# Substitutions in a minibinder against a CBS-domain signal transduction protein

The binder covers a largely helical surface of a CBS-domain signal transduction protein from Pseudomonadota. Leucines, a valine, a methionine and a tryptophan form a greasy patch, bordered by charged residues and the target's N-terminal segment.

Target sequence: MSKPAVSELILHRSPIVMRDTATVLEACKIMQKHRIGAIIVVDEEKRPVGIFTGRDAVNRVLAKGLDGRRTLLSAVMTAKPDCVSPDWVTLDALRQMSDCGYRHLPVVKDGKIVGLVSRGDFRLMDQVRLDEETGYWERI

Starting binder, 64 residues: SMTFEERLVRLAVRFYRREGLSKEEIVEQAPILAYWVQEYLGRPLDPERFTERVRERIDEEDRQ

Computed backbone of the complex, before any changes:
């Protein structure tokens, strides 16, 4: 059996992307509506050029006194994010997130965004590891 | 007491349902979870058998 690929992990997901010319307010409304913590920022050709997160909205916009109605994502995003392809082994994506401190990794195929891997995709493995370490299984 | 495999089946079904996954989505994730458990925890776990057990568990719960 082949090692699971990132394509299998993102199979039923539609990534949410926004143009670098979109405003912070627009991005925050989308994050609130869809209950997501990150927006992939793309250029005119739909190539990923950045990531904008709820943490960025707090630290780079609100805390700086900037007007979210006028502030463009290009001004406050994390530019040039590392990306992975759909062919990556899922555990290698996890290792990269852990090693580099990333909580999100855009998935790109032929220069276009096709998905997003988040640290939350591995929450069940984390729970299994914790239950093994603590013996929680024995209470069920 | 339950085996590790059976405990994992129950945990996985409960966890993925809480996350809102359908039966088909859970069944698609089961072999990925089995691979991760084998690689990270070193526990032998046949992905195909585990996936079948997950499907059976969901069907049992749906009959309730």
């Amino acid at each position: 059996m082949s090692k699971p690929a990132v394509s299998e992990l993102i199979l039923h997901r539609s990534p949410i992307v926004m143009r670098d010319t979109a405003t912070v307010l627009e991005a925050c409304k989308i994050m609130q509506k869809h209950r997501i913590g990150a927006i992939i920022v793309v250029d005119e050709e739909k190539r990923p050029v950045g990531i904008f997160t709820g943490r960025d909205a707090v630290n780079r916009v609100l805390a700086k006194g900037l007007d979210g109605r006028r502030t463009l994502l290009s001004a406050v995003m994390t530019a040039k994010p590392d990306c992975v392809s759909p062919d990556w082994v899922t555990l290698d994506a996890l290792r990269q997130m852990s090693d580099c401190g990333y909580r999100h990794l855009p998935v790109v195929k032929d220069g276009k965004i096709v998905g997003l891997v988040s640290r939350g995709d591995f929450r069940l493995m984390d729970q299994v590891r914790l239950d093994e370490e603590t013996g929680y299984w024995e209470r069920i | 007491s339950m085996t590790f495999e059976e405990r994992l089946v129950r945990l996985a079904v409960r966890f993925y349902r809480r996350e809102g996954l359908s039966k088909e989505e859970i069944v698609e994730q089961a072999p990925i979870l089995a691979y991760w458990v084998q690689e990270y925890l070193g526990r032998p776990l046949d992905p195909e058998r585990f996936t079948e057990r997950v499907r059976e568990r969901i069907d049992e719960e749906d009959r309730q």

All structures and binding effects here come from computation, not measurement. Each candidate is made from the running best and compared with it, beginning with the starting design. Substitutions are always in the binder.

## R to W at position 7, L to Y at position 11, Y to E at position 35

Q: Would these substitutions tighten or loosen the predicted grip on the target?

A: Loosen it. On the binder's first helix, R7 rests against target W137, and L11 against L124, Q127, V128 and W137. On the second, Y35 meets target K3, P4 and L91. The candidate has no reliable pose, so crowding by the new rings and loss of the old one are only possible causes.

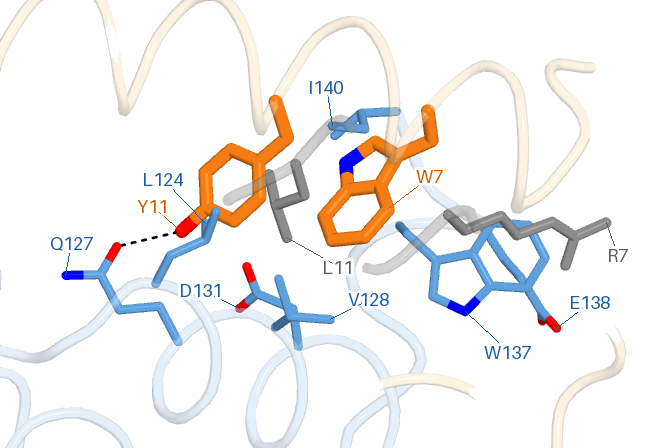
L to Y at position 11 and R to W at position 7 near target L124, V128 and W137, with old side chains gray, new ones orange and target residues blue. Throughout, dashed lines are the polar contacts of just the one model drawn; the description keeps to bonds found in a majority of the models.

## F to I at position 15, E to I at position 19, L to F at position 33

Q: Keep or toss, going by predicted binding?

A: Toss; binding worsens. Binder F15 lies against target R123 and L124, E19 forms a salt bridge with R123, and L33 touches L124. Isoleucine cannot supply that bridge, but with three changes and an uncertain placement, none can be singled out.

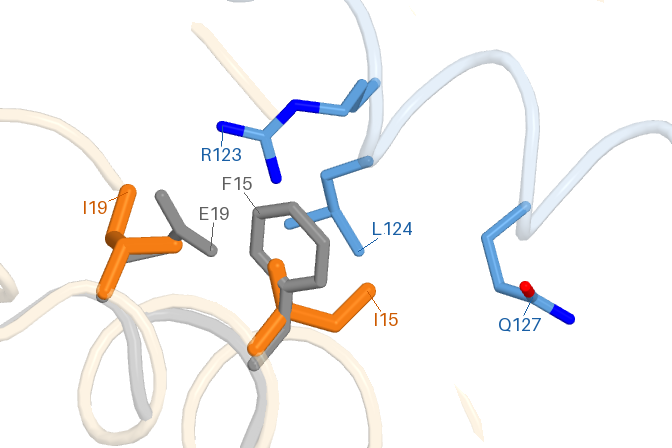
F to I at position 15 and E to I at position 19, overlaid on the earlier pose near target R123 and L124.

## L to V at position 8

Q: Might this variant be expected to bind the target more poorly?

A: Yes, poorer binding is expected. Binder L8 contacts target V128, while the valine candidate finds no dependable pose. Valine is shorter and less suited to helices, so reach or helix stability may suffer.

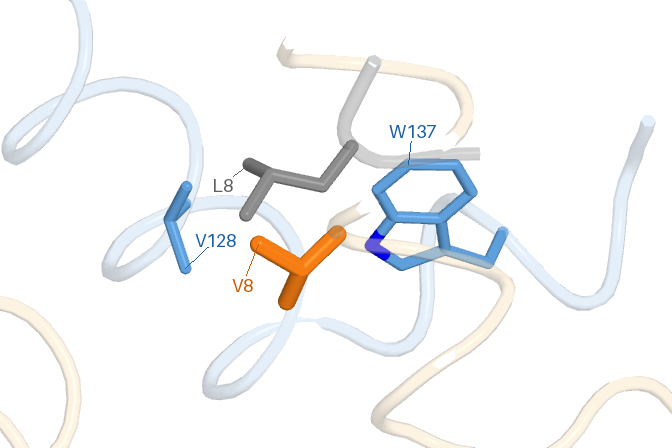
L to V at position 8, with target V128 and W137.

## Y to V at position 35, W to Q at position 36, R to K at position 43

Q: In which direction does predicted binding move?

A: Downward: it deteriorates. Binder W36 touches target L9, T90, L91, F122 and M125 and hydrogen-bonds to T90. Y35 covers target K3, P4 and L91, and the binder's loop residue R43 pairs with E132. Removing two rings plausibly costs hydrophobic contact, though no clear pose emerges to confirm it.

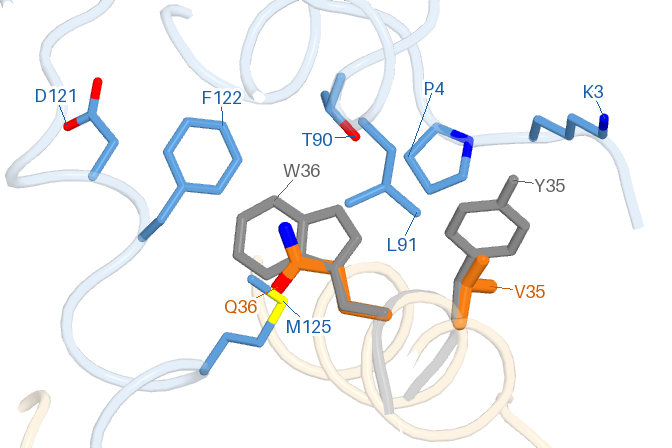
W to Q at position 36 and Y to V at position 35, overlaid on the earlier pose near target P4, T90, L91 and M125.

## L to R at position 11, F to K at position 15, R to K at position 43

Q: Is this combination predicted to gain affinity?

A: No, it is predicted to reduce affinity, and its placement is unresolved. Binder L11 and F15 both cover target L124, with R123 beside F15. Positive charges probably suit that spot badly, although the change to the binder's partner for target E132 could also contribute.

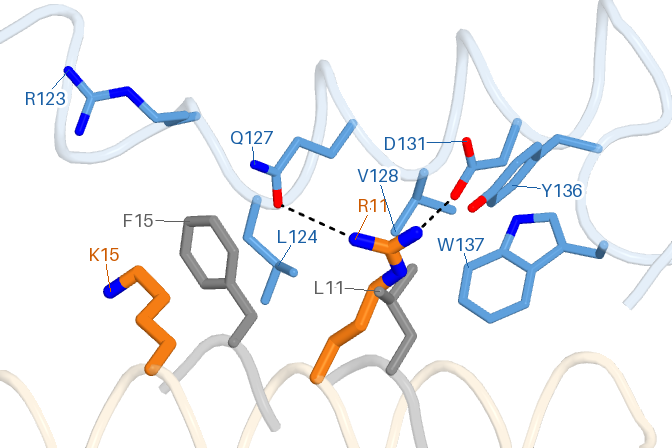
L to R at position 11 and F to K at position 15, with target R123, L124 and V128.

## F to W at position 4

Q: How does this variant fare in prediction against the running best?

A: Far better, and it becomes the running best. Near the start of the first helix, F4 only grazes target E132 and W137. Tryptophan settles against W137 and hydrogen-bonds to E132, so its larger ring and NH group may both help. Elsewhere, binder R7 reaches target I140, and binder Q29 bonds to the backbone of target L9.

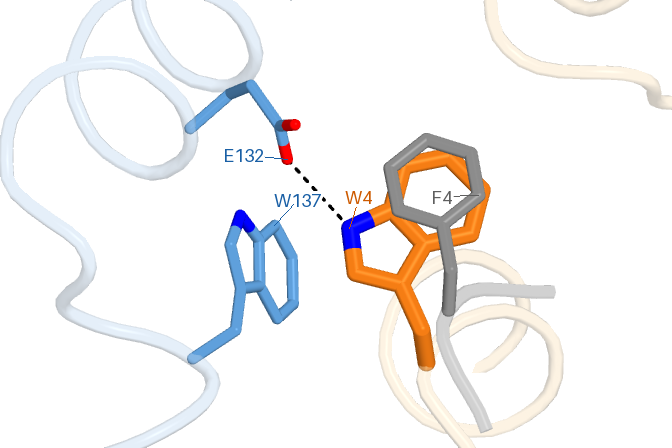
F to W at position 4, with target E132 and W137.

## L to F at position 41

Q: Would phenylalanine here tighten or loosen the modelled grip?

A: Loosen it. At the end of the second helix, L41 touches target R129; phenylalanine adds V128 and E132. Binder L11 also gains V128, but L8 loses it, R7 loses target I140, and Q29 loses a bond to the backbone of target E8. The ring may win its contacts by displacing others.

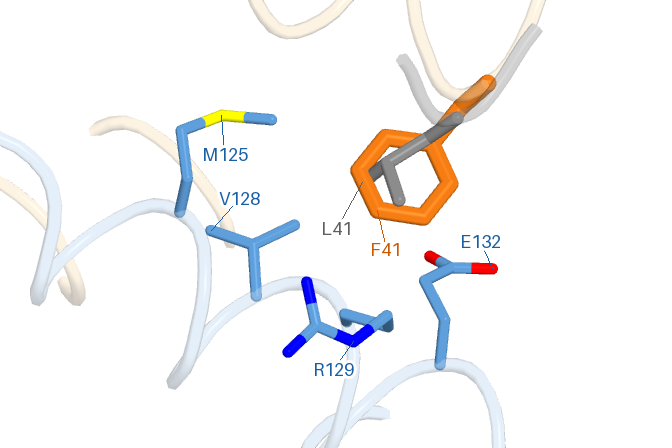
L to F at position 41, with target V128, R129 and E132.

## L to E at position 8, F to Y at position 15, Y to H at position 40

Q: Keep or toss, as far as computed binding goes?

A: Toss; it worsens greatly, leaving no trustworthy pose. Binder L8 contacts target V128, F15 contacts R123 and L124, and Y40 contacts L91, M125 and R129. Each replacement is more polar, and together they probably match this greasy surface less well.

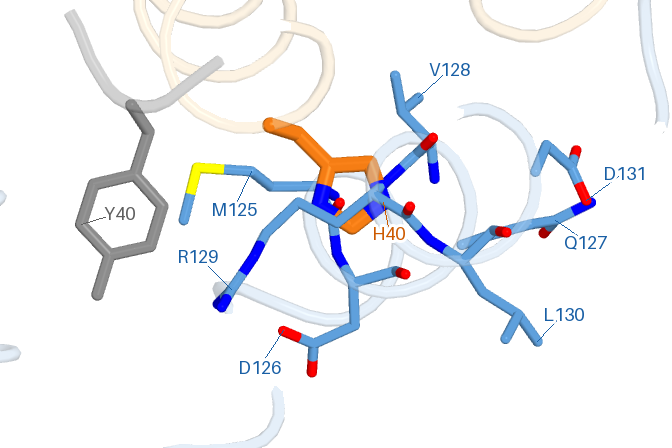
Y to H at position 40, overlaid on the earlier pose near target M125 and R129.

## W to E at position 4

Q: Might this variant be expected to bind more poorly?

A: Yes, much more poorly, and it cannot be placed with confidence. Binder W4 leans on target W137 and bonds to E132. Glutamate removes the ring and may be repelled by E132.

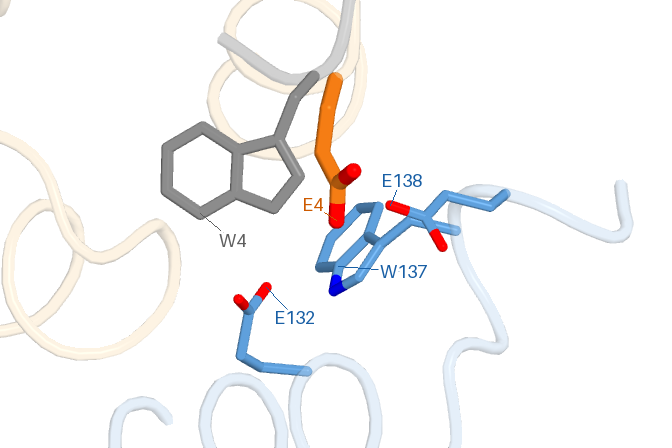
W to E at position 4, overlaid on the earlier pose near target E132, W137 and E138.

## E to T at position 28, L to Y at position 41, P to F at position 47

Q: Which way does computed binding shift?

A: Sharply downward. Threonine keeps binder E28's contact with the target's L11 but drops its hydrogen bond to H12. Binder position 47, on the third helix, still touches target M1. Y41 adds target V128 and bonds to the backbone of M125 and R129, yet the binder's R7, L8 and Q29 lose the same contacts as with F41. That suggests a ring at 41 is disruptive, though the other substitutions may share the blame.

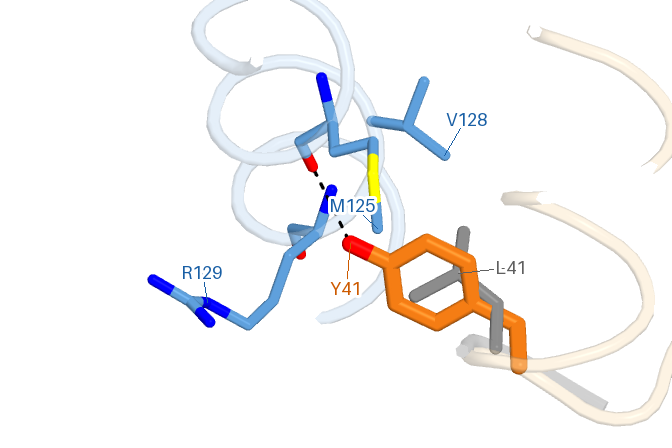
L to Y at position 41, with target M125, V128 and R129.

## R to K at position 7

Q: Is this a gain-of-affinity substitution in the model?

A: Yes, predicted affinity improves, and K7 joins W4 in the running best. Like arginine, lysine lies against target W137 and I140, but it also hydrogen-bonds to the backbone of W137. Its slimmer tip may reach that backbone more easily while keeping the charge.

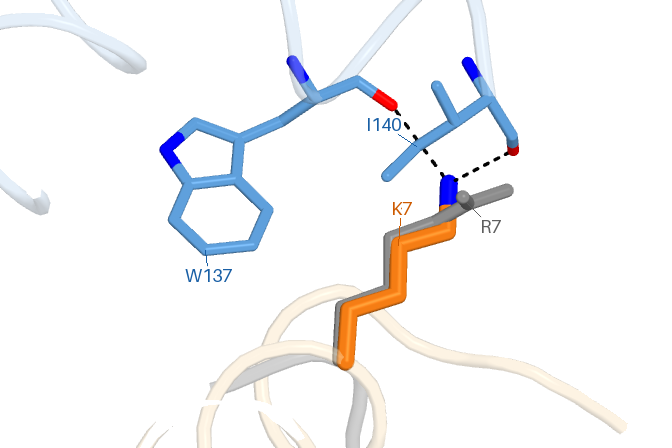
R to K at position 7, with target W137 and I140.

## W to F at position 4

Q: How is this variant expected to fare beside the running best?

A: Far worse. Both rings touch target W137, so local contacts explain little. Farther away, binder Q29 loses its bonds to the backbone of target E8 and L9, and binder W36 loses L9. In this setting, the smaller ring may change how the whole binder sits.

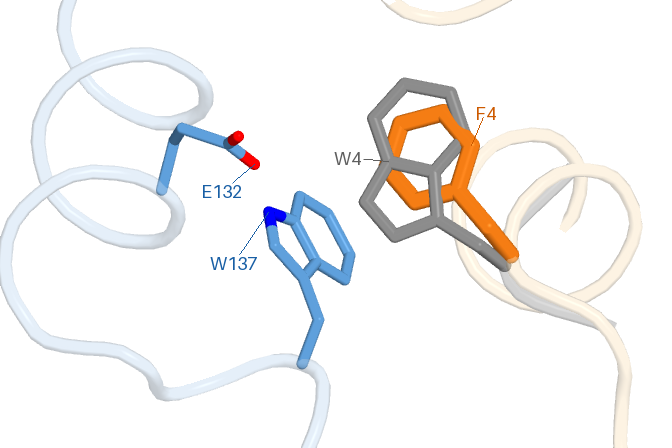
W to F at position 4, with target E132 and W137.

## W to E at position 4, L to G at position 11, F to I at position 15

Q: Would these substitutions tighten or loosen the computed grip?

A: Loosen it greatly, with no credible pose. These first-helix residues together cover target R123, L124, Q127 and W137. Glutamate at 4 is already very unfavorable alone, and glycine and isoleucine remove further nonpolar surface.

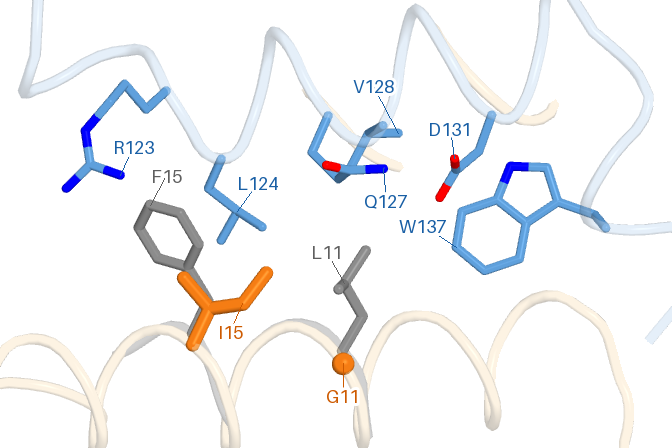
F to I at position 15 and L to G at position 11, overlaid on the earlier pose near target R123, L124 and W137.

## A to L at position 12

Q: Keep or toss, judging by modelled binding?

A: Toss; it worsens greatly. Binder A12, in the first helix, hardly reaches target L124, whereas leucine makes proper contact. Binder E25 also gains target H12, but Q29 and W36 lose their contacts in the target's E8–L9 stretch. The extra bulk may push the helices out of position.

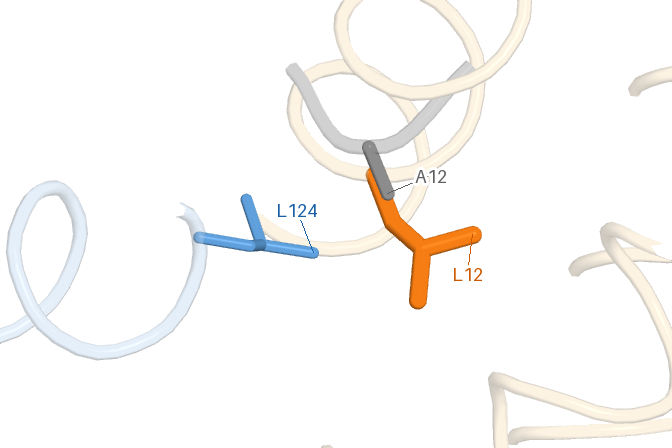
A to L at position 12, with target L124.

## E to K at position 39

Q: Might this variant be expected to bind more poorly?

A: Yes, far more poorly, and no convincing pose remains. Binder E39, on the second helix, rests against target L91, which does not explain a charge preference. Lysine may be repelled by positive target residues in this region, such as K3.

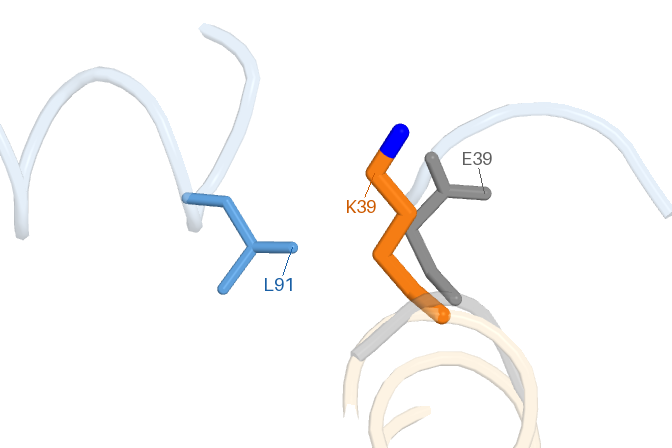
E to K at position 39, overlaid on the earlier pose near target L91.

## E to Q at position 28, Y to H at position 35, L to K at position 41

Q: What is the direction of any predicted change in binding?

A: Steeply downward, with the placement uncertain. Binder E28 bonds to target H12, Y35 covers K3, P4 and L91, and L41 now touches M125, R129 and E132. A smaller ring at 35 or a positive charge beside R129 could hurt, but their effects cannot be separated.

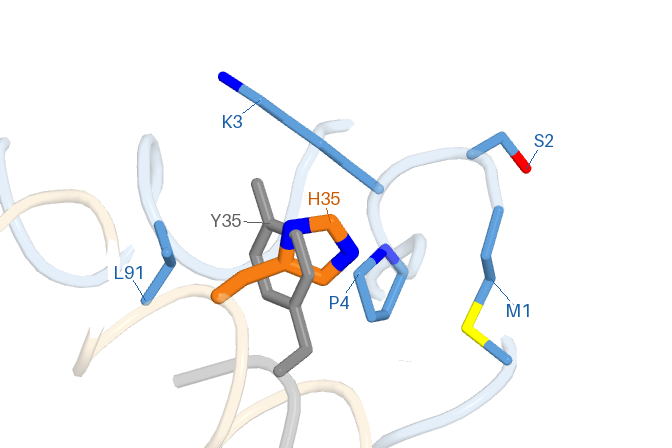
Y to H at position 35, with target K3, P4 and L91.

## L to H at position 33

Q: Is this predicted to be a gain-of-affinity substitution?

A: No, predicted affinity falls. Histidine keeps this second-helix contact with target L124, but is probably too polar a partner for it. Binder V37 gains target V128, while Q29 loses its bond to the backbone of target E8.

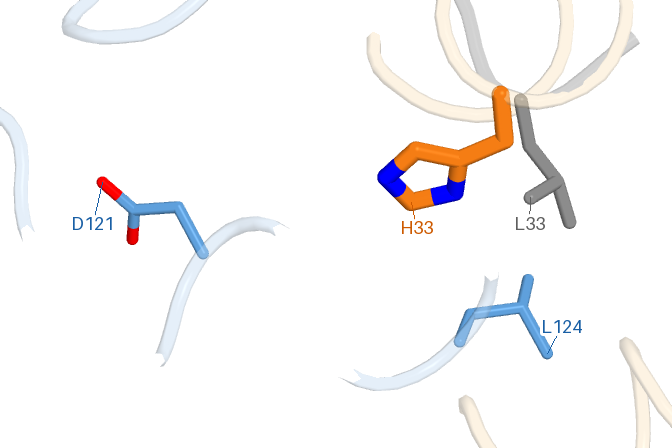
L to H at position 33, with target D121 and L124.

## W to F at position 4, V to A at position 27, E to P at position 28

Q: How does this variant fare in prediction against the running best?

A: Better, and all three substitutions carry forward. F4 still touches target W137, and neither residue at 27 makes lasting target contact. P28 trades the target's L11 and H12 for E8. Binder P31 gains target P4, and I32 exchanges E8 for T90 and M125, while Q29 loses its bonds to the target backbone.

Since F4 alone is far worse, the pair at 27 and 28 appears to compensate, perhaps by reseating the second helix. Neither is tested alone.

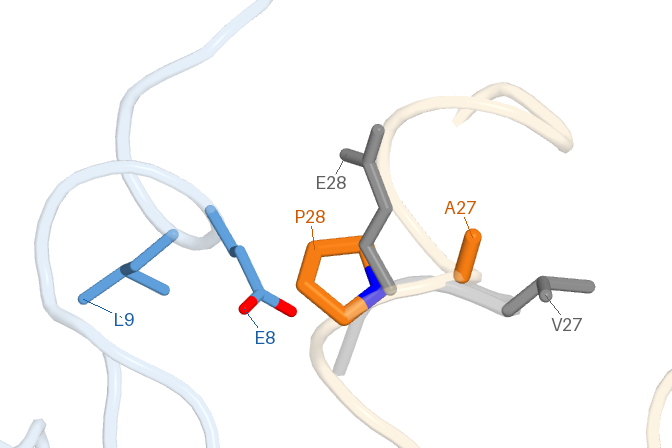
E to P at position 28 and V to A at position 27, with the old binder overlaid on the new pose near target E8 and L9.

## The resulting design

That last candidate is the overall best, with a confidently modelled interface and far better predicted binding than the start. It carries K7, A27 and P28, with position 4 back to phenylalanine.

Final sequence: SMTFEEKLVRLAVRFYRREGLSKEEIAPQAPILAYWVQEYLGRPLDPERFTERVRERIDEEDRQ

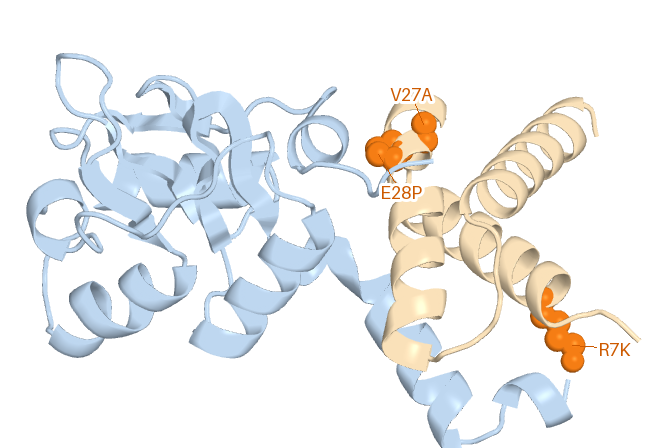
The final complex, with the target pale blue, the binder pale orange and side chains that differ from the start as orange spheres.

## What this target wants from a binder

The predictions favor a nonpolar face over target L124, V128 and W137, supplied by binder L8, L11, F15 and L33. Position 4 favors an aromatic ring against W137: tryptophan wins alongside V27 and E28, while phenylalanine works with A27 and P28. At 7, lysine is preferred to arginine.

On the second helix, I32 and W36 cover target L91 and M125, and Y35 lies along the target's N-terminus. Around the edge, binder E19, E39 and R43 form salt bridges with target R123, K3 and E132 respectively, and Y40 bonds to R95. Of these, only E39 is tested alone.

The predictions discourage valine at 8, histidine at 33, an acid at 4, lysine at 39, and extra bulk at 12 or 41. They favor judging the whole interface, since a side chain can gain contacts of its own while predicted binding falls.